# Nanobody replacements against a YkgJ family cysteine cluster protein

The target, a YkgJ family cysteine cluster protein (or one domain of it) from a Nitrospirota bacterium: MMILDSQRDAEVDERETLSAEQIALEIKRVFEEISPLIESFTSLVCPTCMNVCCRHKHSLYDEEDRLFLNALGVGAENNLNLDPEGPCEFLKETGCVRPRWLRPFRCTWYFCEGLLKYMPEASGKRYREMVKKLNDLIELRKKLLSIKKAPL

The starting binder, a 122-residue nanobody: QVQLQESGGGLVQAGGSLRLSCAASGTSFTILAMGWYRQAPGKEREFVATIFNGGDTDYADSVKGRFTISRDNAKNTVYLQMNSLKPEDTAVYYCAVLVYVYGDRGGLYRYWGQGTQVTVSS

Computed backbone of the complex, before any changes:
């Protein structure tokens, strides 16, 4: 019975592990690197699209988003006073006004079916780089979550 | 949600060939990339090869020219043709996929296979 209570407190005995802030800085860097890759696809397709994909319900931070932003010392408040099905409050004529790292992660991994078909055909190299960075973000966010949710 | 079925491992003499396959099944998903990693006893898991939607590929330096990754999109299946095998290729080979799952519980997920043993005898 007592076996399970102590294993997690032994985590970092003089190891050179990254702190939550260091992991969050790396996540931010990857967001900054992936943004031009994604925009190289969306800037050619989305301005002429008749469908609005950015809706308010998709702009809300989840728990992992908040952990990331809090580790950077940035506030992460959701505006619950808007119609969830209405357009995202940050979407303007020139696109989203927030830097990508400040957006919910969903805004970076979500692509409509048209974009999913278009992107690998438009540029295999940029698509490959984008997908590799998406994988990096998934792993780094899991790593940050494990540090912040470790039991005491 | 997504299930992976690996096959094709086994024992082979140095200089021989093997072909690994990994089929992804499930509902309402799109595969962004499929690939292979390997882990030898006492070593960290290492990248081997990936094939992306659109057909572009990436290989570890240690396998370039000997291994070829390919896919059958109709079957959601990735293949790794391993030629000119060496004893240092001995490892458990893991299929990995990055998928986009549609729907209310949708998201971006990375799935791992259970692994298949490849043993290259000298």
């Amino acid at each position: 019975m007592m076996i399970l209570d102590s294993q997690r407190d032994a985590e970092v005995d003089e190891r050179e592990t990254l702190s939550a802030e260091q992991i969050a800085l790396e996540i931010k860097r990857v967001f900054e690197e992936i943004s031009p890759l994604i925009e190289s696809f969306t800037s050619l397709v989305c301005p002429t699209c008749m469908n609005v994909c950015c809706r308010h319900k998709h702009s809300l931070y989840d728990e992992e988003d908040r952990l990331f932003l809090n580790a950077l010392g940035v506030g992460a408040e959701n505006n619950l006073n808007l119609d969830p099905e209405g357009p995202c409050e940050f979407l303007k004529e020139t696109g989203c006004v927030r830097p990508r790292w400040l957006r919910p992660f969903r805004c970076t991994w979500y692509f409509c079916e048209g974009l999913l078909k278009y992107m690998p055909e438009a540029s295999g190299k940029r698509y490959r780089e984008m997908v590799k960075k998406l994988n990096d973000l998934i792993e780094l966010r899991k790593k940050l979550l494990s540090i912040k949710k470790a039991p005491l | 949600q997504v299930q992976l079925q690996e096959s094709g491992g086994g024992l082979v003499q140095a200089g021989g060939s093997l072909r690994l396959s990994c089929a992804a099944s499930g509902t309402s998903f799109t595969i962004l990339a499929m690939g292979w990693y390997r882990q030898a006893p006492g070593k960290e898991r290492e990248f081997v090869a990936t094939i992306f939607n659109g057909g572009d590929t990436d290989y570890a330096d240690s396998v370039k020219g000997r291994f070829t990754i390919s896919r059958d999109n109709a079957k959601n299946t990735v293949y790794l043709q391993m030629n000119s095998l060496k004893p240092e290729d001995t490892a458990v080979y893991y299929c990995a996929v990055l998928v986009y799952v549609y729907g209310d519980r949708g998201g971006l997920y990375r799935y791992w296979g259970q692994g298949t043993q490849v043993t290259v005898s000298s």

The target site is mostly helical. Hydrophobic residues, including Trp109, Leu116, Tyr127, Val131, Leu134 and Ile138, lie beside the charged Arg128 and Lys132 and a loop containing Tyr110 and Phe111.

Numbering is sequential along each chain, without an antibody scheme. Every structure and binding outcome here is predicted, not measured. Each candidate is built from the best design so far and compared with it.

## 1. A33P and L98F

With A33P and L98F, the candidate underperforms heavily in silico. Binder Ala33 (CDR1) and Leu98 (CDR3) only graze target Val131 beforehand, and the new complex cannot be modelled reliably. Proline restricts the backbone and removes its NH, which may distort CDR1.

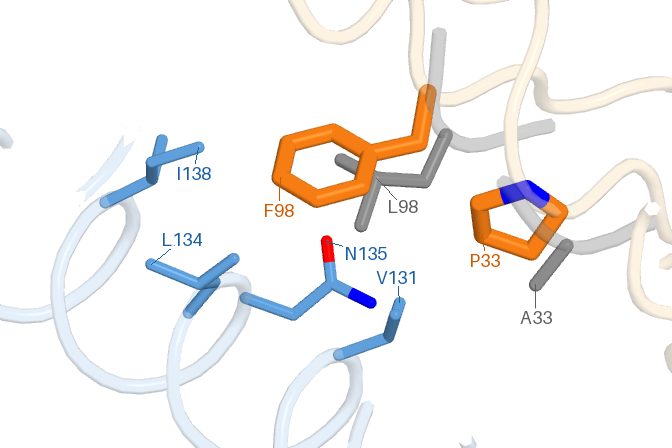
L98F and A33P beside target Val131, Leu134, Asn135 and Ile138, with old side chains gray, new ones orange and target residues blue. Dashes in these pictures mark polar contacts in a single prediction; the text goes by what most predictions agree on, which may be fewer bonds.

## 2. G54D and Y100H

G54D with Y100H underperforms in silico. Binder Tyr100 lies against target Trp109, Tyr110 and Leu116 and hydrogen-bonds to the Phe111 backbone, while Gly54 (CDR2) skims target Pro120. The candidate's placement is uncertain, but polar histidine may suit the hydrophobic patch poorly.

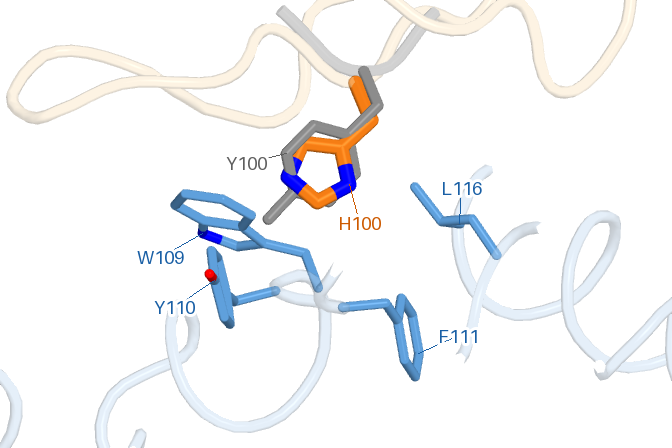
Y100H with target Trp109, Tyr110, Phe111 and Leu116.

## 3. L32I and G54Y

Combining L32I and G54Y gives a candidate that underperforms by a wide margin in silico. Binder Leu32 (CDR1) rests on target Val131. Isoleucine branches closer to the backbone, and tyrosine adds bulk near target Pro120. Either could disturb the fit, and no dependable complex emerges.

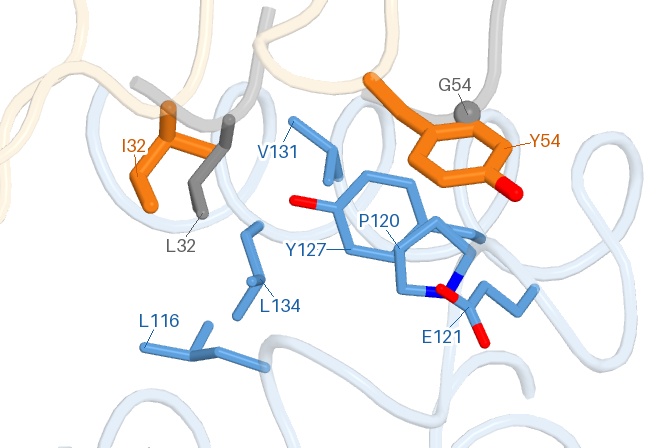
L32I and G54Y near target Leu116, Pro120, Tyr127 and Val131.

## 4. R105Y and R110K

The CDR3 replacements R105Y and R110K outperform the starting design in silico and are carried forward. Binder Lys110 keeps the arginine's hydrogen bond to target Asn135 and adds a salt bridge to Glu139, a plausible source of the gain. Binder position 105 has no stable target contact before or after, although an indirect contribution is possible.

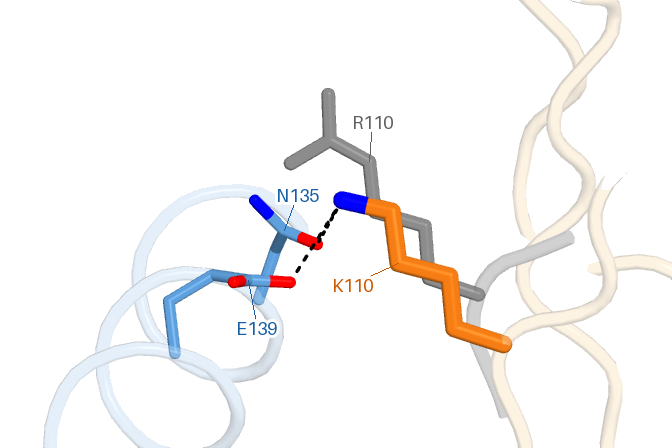
R110K with target Asn135 and Glu139.

## 5. L32V and T57D

L32V and T57D together underperform sharply in silico. In the best design so far, binder Leu32 and Thr57 make backbone hydrogen bonds to target Tyr127 and Arg128, respectively. The shorter valine may lose leucine's contact with target Val131, though the candidate's geometry is too uncertain to tell.

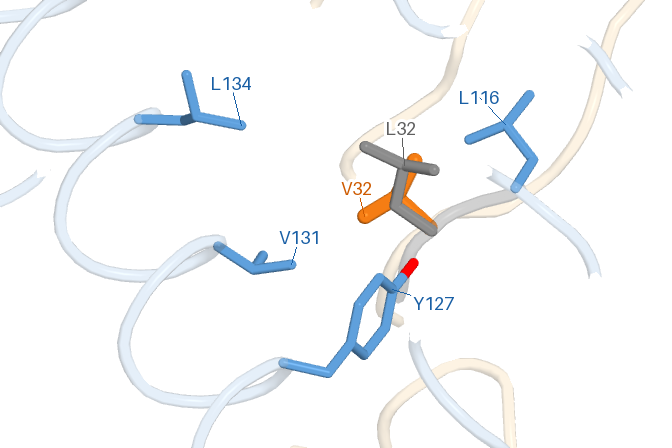
L32V among target Leu116, Tyr127, Val131 and Leu134.

## 6. N53R and K110Y

The candidate carrying N53R and K110Y underperforms in silico. Binder Arg53 keeps the contact with target Tyr127, reaches Pro120 and hydrogen-bonds to the Leu116 backbone. Binder Tyr110, however, only brushes the target, giving up the Asn135 hydrogen bond and Glu139 salt bridge. These losses may outweigh the additions in CDR2.

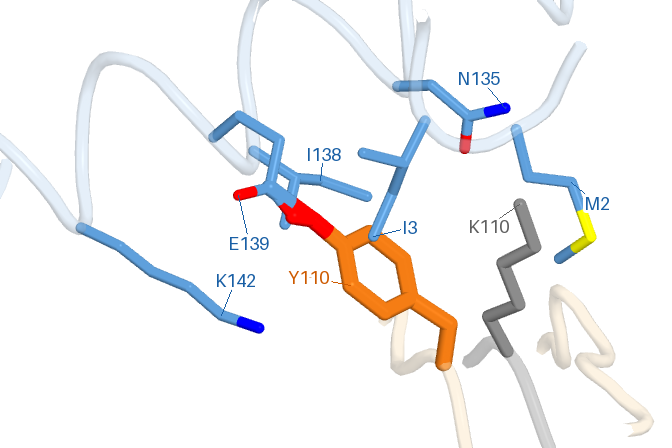
K110Y near target Asn135, Ile138, Glu139 and Lys142.

## 7. D58E and L108N

In silico, D58E with L108N underperforms substantially. Binder Asp58 forms a salt bridge with target Lys132, and Leu108 sits against target Trp109, Leu134 and Ile138. No reliable arrangement is found afterwards. Glutamate keeps the charge with a longer reach, whereas asparagine brings a polar amide to a hydrophobic surface, arguably the greater mismatch.

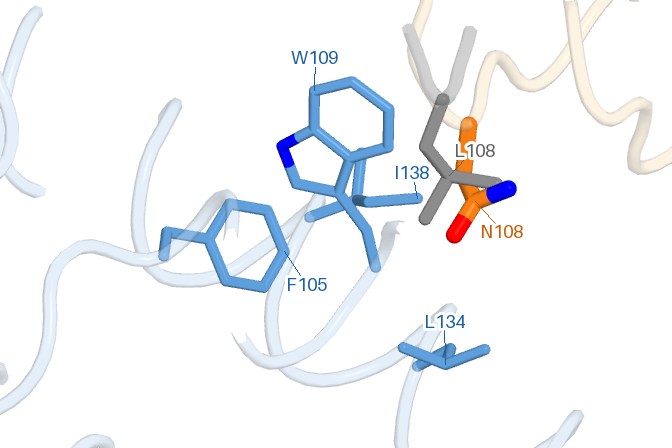
L108N with target Phe105, Trp109, Leu134 and Ile138.

## 8. L32Q and D58H

Introducing L32Q and D58H makes the design underperform severely in silico, leaving its position on the target unresolved. Glutamine puts a polar group where binder Leu32 meets target Val131, and histidine removes the negative charge paired with target Lys132. Both are plausible costs.

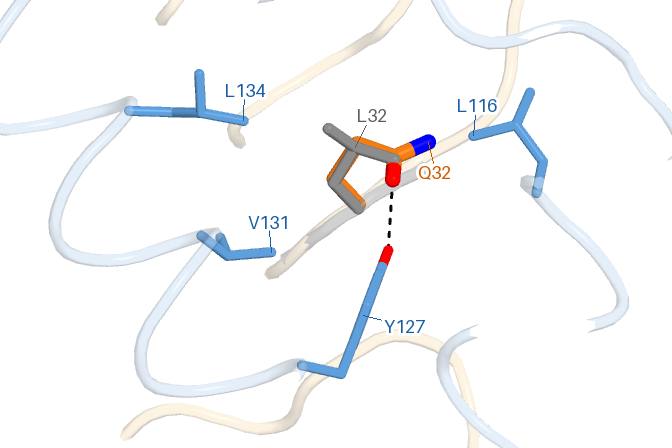
L32Q among target Leu116, Tyr127, Val131 and Leu134.

## 9. L98G and G107S

L98G plus G107S underperforms greatly in silico, with no trustworthy complex. Binder Leu98 lightly touches target Val131 and Ile138, and Gly107 skims target Trp109. Such faint contacts do not explain the loss, but moving a glycine may alter the shape of CDR3.

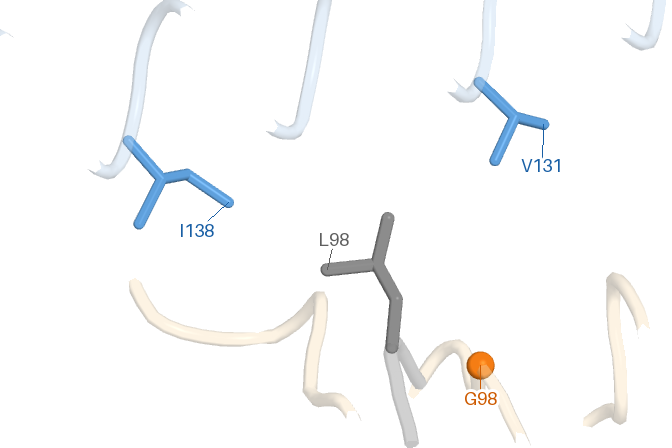
L98G beside target Val131 and Ile138.

## 10. L32A and F52Q

With L32A and F52Q, the candidate again underperforms heavily in silico. Binder Phe52 (CDR2) spans target Tyr127, Arg128, Val131 and Lys132, and Leu32 shares Val131 with it. Both replacements remove hydrophobic surface from this helix face, which may be why the binder finds no definite placement.

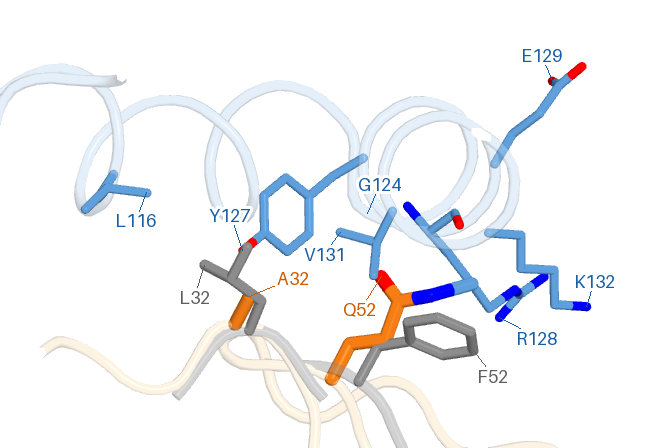
F52Q and L32A with target Tyr127, Arg128, Val131 and Lys132.

## 11. F52I and Y100F

The pair F52I and Y100F underperforms by a large margin in silico, and its contacts cannot be assigned. Isoleucine lacks the flat ring that binder Phe52 lays along the target helix. Phenylalanine at 100 lacks the hydroxyl available to bond with the target Phe111 backbone. Their effects cannot be separated.

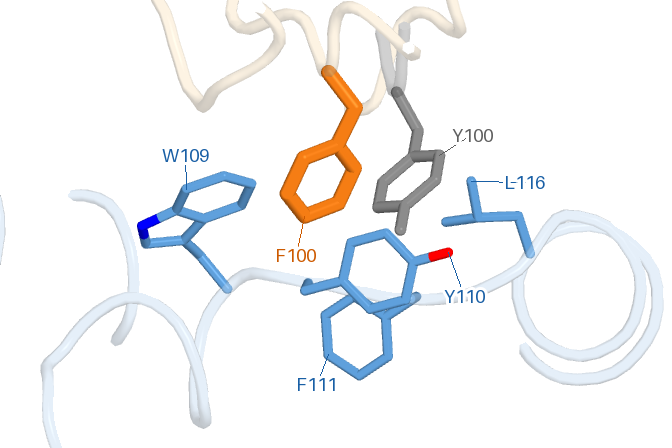
Y100F with target Trp109, Tyr110, Phe111 and Leu116.

## 12. T30Y and F52E

T30Y with F52E underperforms steeply in silico, yielding no credible complex. Tyrosine enlarges binder Thr30, which just reaches target Leu116. Glutamate at 52 might complement target Arg128 and Lys132, but it is a poor substitute for a ring against Tyr127 and Val131.

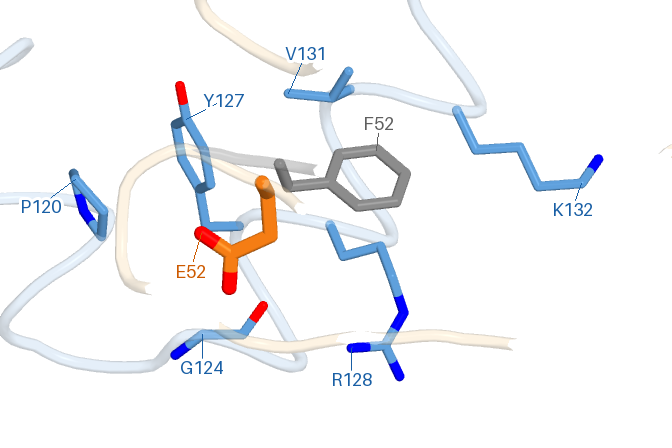
F52E facing target Tyr127, Arg128, Val131 and Lys132.

## 13. F52L and L108A

A candidate with F52L and L108A underperforms strongly in silico, and its binding mode is unclear. Both binder positions stay nonpolar, but leucine probably covers less of target Tyr127 and Val131, and alanine may be too short to reach target Trp109 and Ile138.

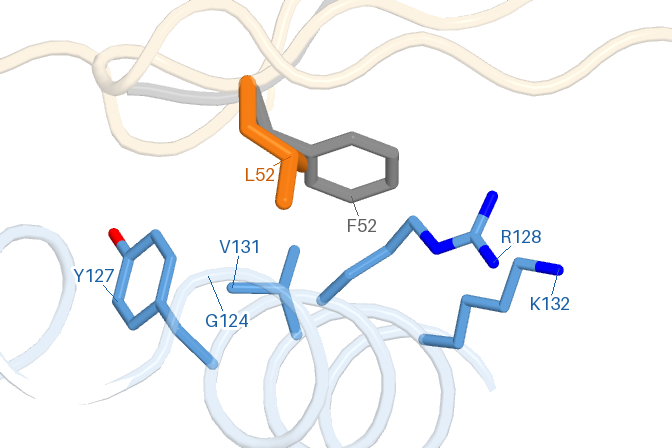
F52L facing target Tyr127, Arg128, Val131 and Lys132.

## 14. N53I and D56Q

N53I and D56Q roughly match the best design so far in silico and are not retained. Binder Ile53 adds target Pro120 to the existing Tyr127 contact. Binder Gln56 lies against target Gly124 and Arg128 but loses the salt bridge, and Tyr100 loses its bond to the target Phe111 backbone. Gains and losses may cancel.

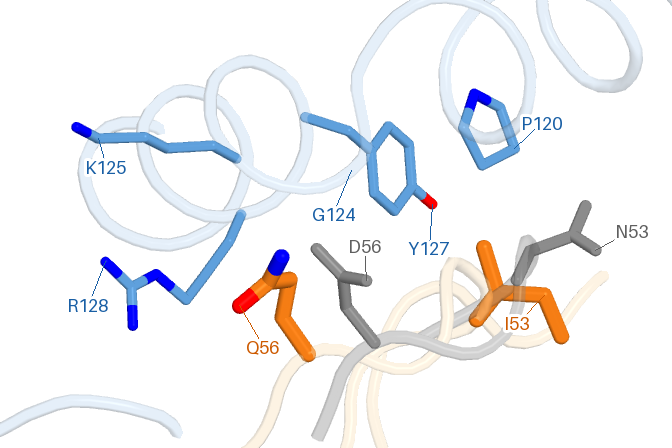
D56Q and N53I with target Pro120, Gly124, Tyr127 and Arg128.

## 15. F52Y and L108V

With F52Y and L108V, the candidate outperforms the best design so far in silico and takes its place. Binder Tyr52 still spans target Tyr127, Arg128, Val131 and Lys132, and Val108 still meets target Trp109, Leu134 and Ile138. Binder Lys110 loses its hydrogen bond to target Asn135. The contacts do not explain the gain, although the aromatic and aliphatic character of the two positions is preserved.

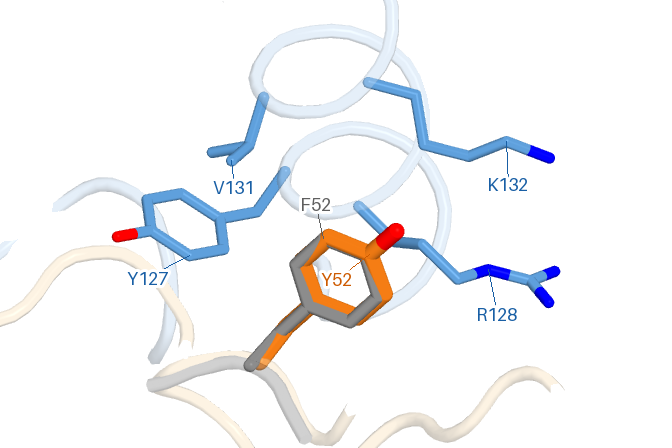
F52Y facing target Tyr127, Arg128, Val131 and Lys132.

## 16. L98F and Y100L

L98F paired with Y100L outperforms in silico, and both are kept. Where leucine made only glancing contact, binder Phe98 presses against target Val131, Leu134, Asn135 and Ile138, while Val108 loses Leu134. Binder Leu100 retains target Trp109, Phe111 and Leu116. Binder Tyr102 takes over the target Tyr110 contact and the Phe111 backbone hydrogen bond, and Thr30 settles against target Leu116.

Fuller hydrophobic coverage may explain the gain. The loss in candidate 1, which also contains L98F, may therefore reflect A33P or the different surrounding residues.

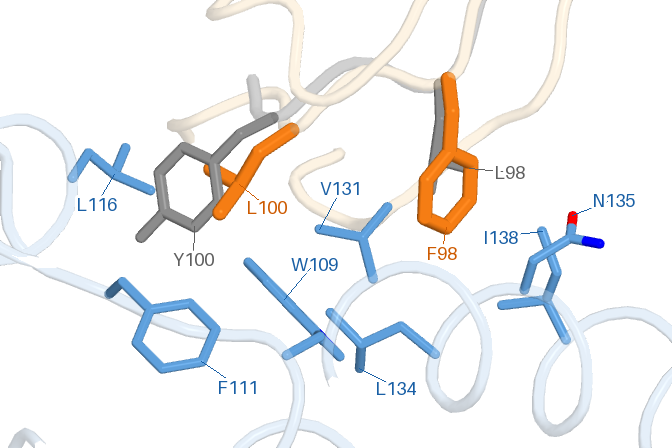
Y100L and L98F with target Trp109, Phe111, Leu116, Val131, Leu134, Asn135 and Ile138.

## The best design

Candidate 16 is the best overall. It carries F52Y, L98F, Y100L, R105Y, L108V and R110K, far outperforms the starting design in silico, and has a confidently predicted interface.

Its sequence: QVQLQESGGGLVQAGGSLRLSCAASGTSFTILAMGWYRQAPGKEREFVATIYNGGDTDYADSVKGRFTISRDNAKNTVYLQMNSLKPEDTAVYYCAVFVLVYGDYGGVYKYWGQGTQVTVSS

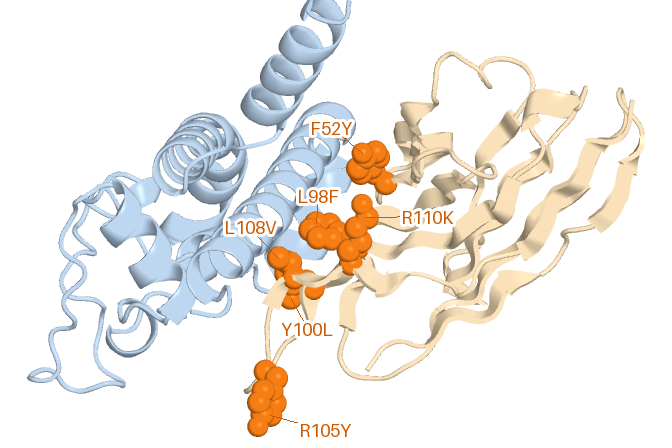
The final complex, with the target pale blue, the binder pale orange and side chains that differ from the start as orange spheres.

## What this target wants from a binder

The predictions favor hydrophobic coverage flanked by complementary charge. Because replacements come in pairs, preferences at single positions are inferred.

On the target helix from Tyr127 to Lys132, they favor an aromatic ring at binder position 52 and leucine at 32. Binder Asp56 and Asp58 complement target Arg128 and Lys132, although the Asp56 salt bridge is lost without net cost in candidate 14.

In CDR3, they favor Phe98 against target Val131, Leu134 and Ile138, Leu100 against Trp109, Phe111 and Leu116, and valine or leucine at 108 against Trp109 and Ile138. A hydrogen bond to the target Phe111 backbone can come from binder Tyr100 or Tyr102. Lysine at binder position 110 accompanies a gain, but its contacts are not prominent in the final model.

The predictions argue against nonaromatic residues at binder position 52, replacing Leu32, and polar or very small residues at 108. Proline at 33, aspartate or tyrosine at 54, and glycine at 98 also appear only in candidates that underperform in silico.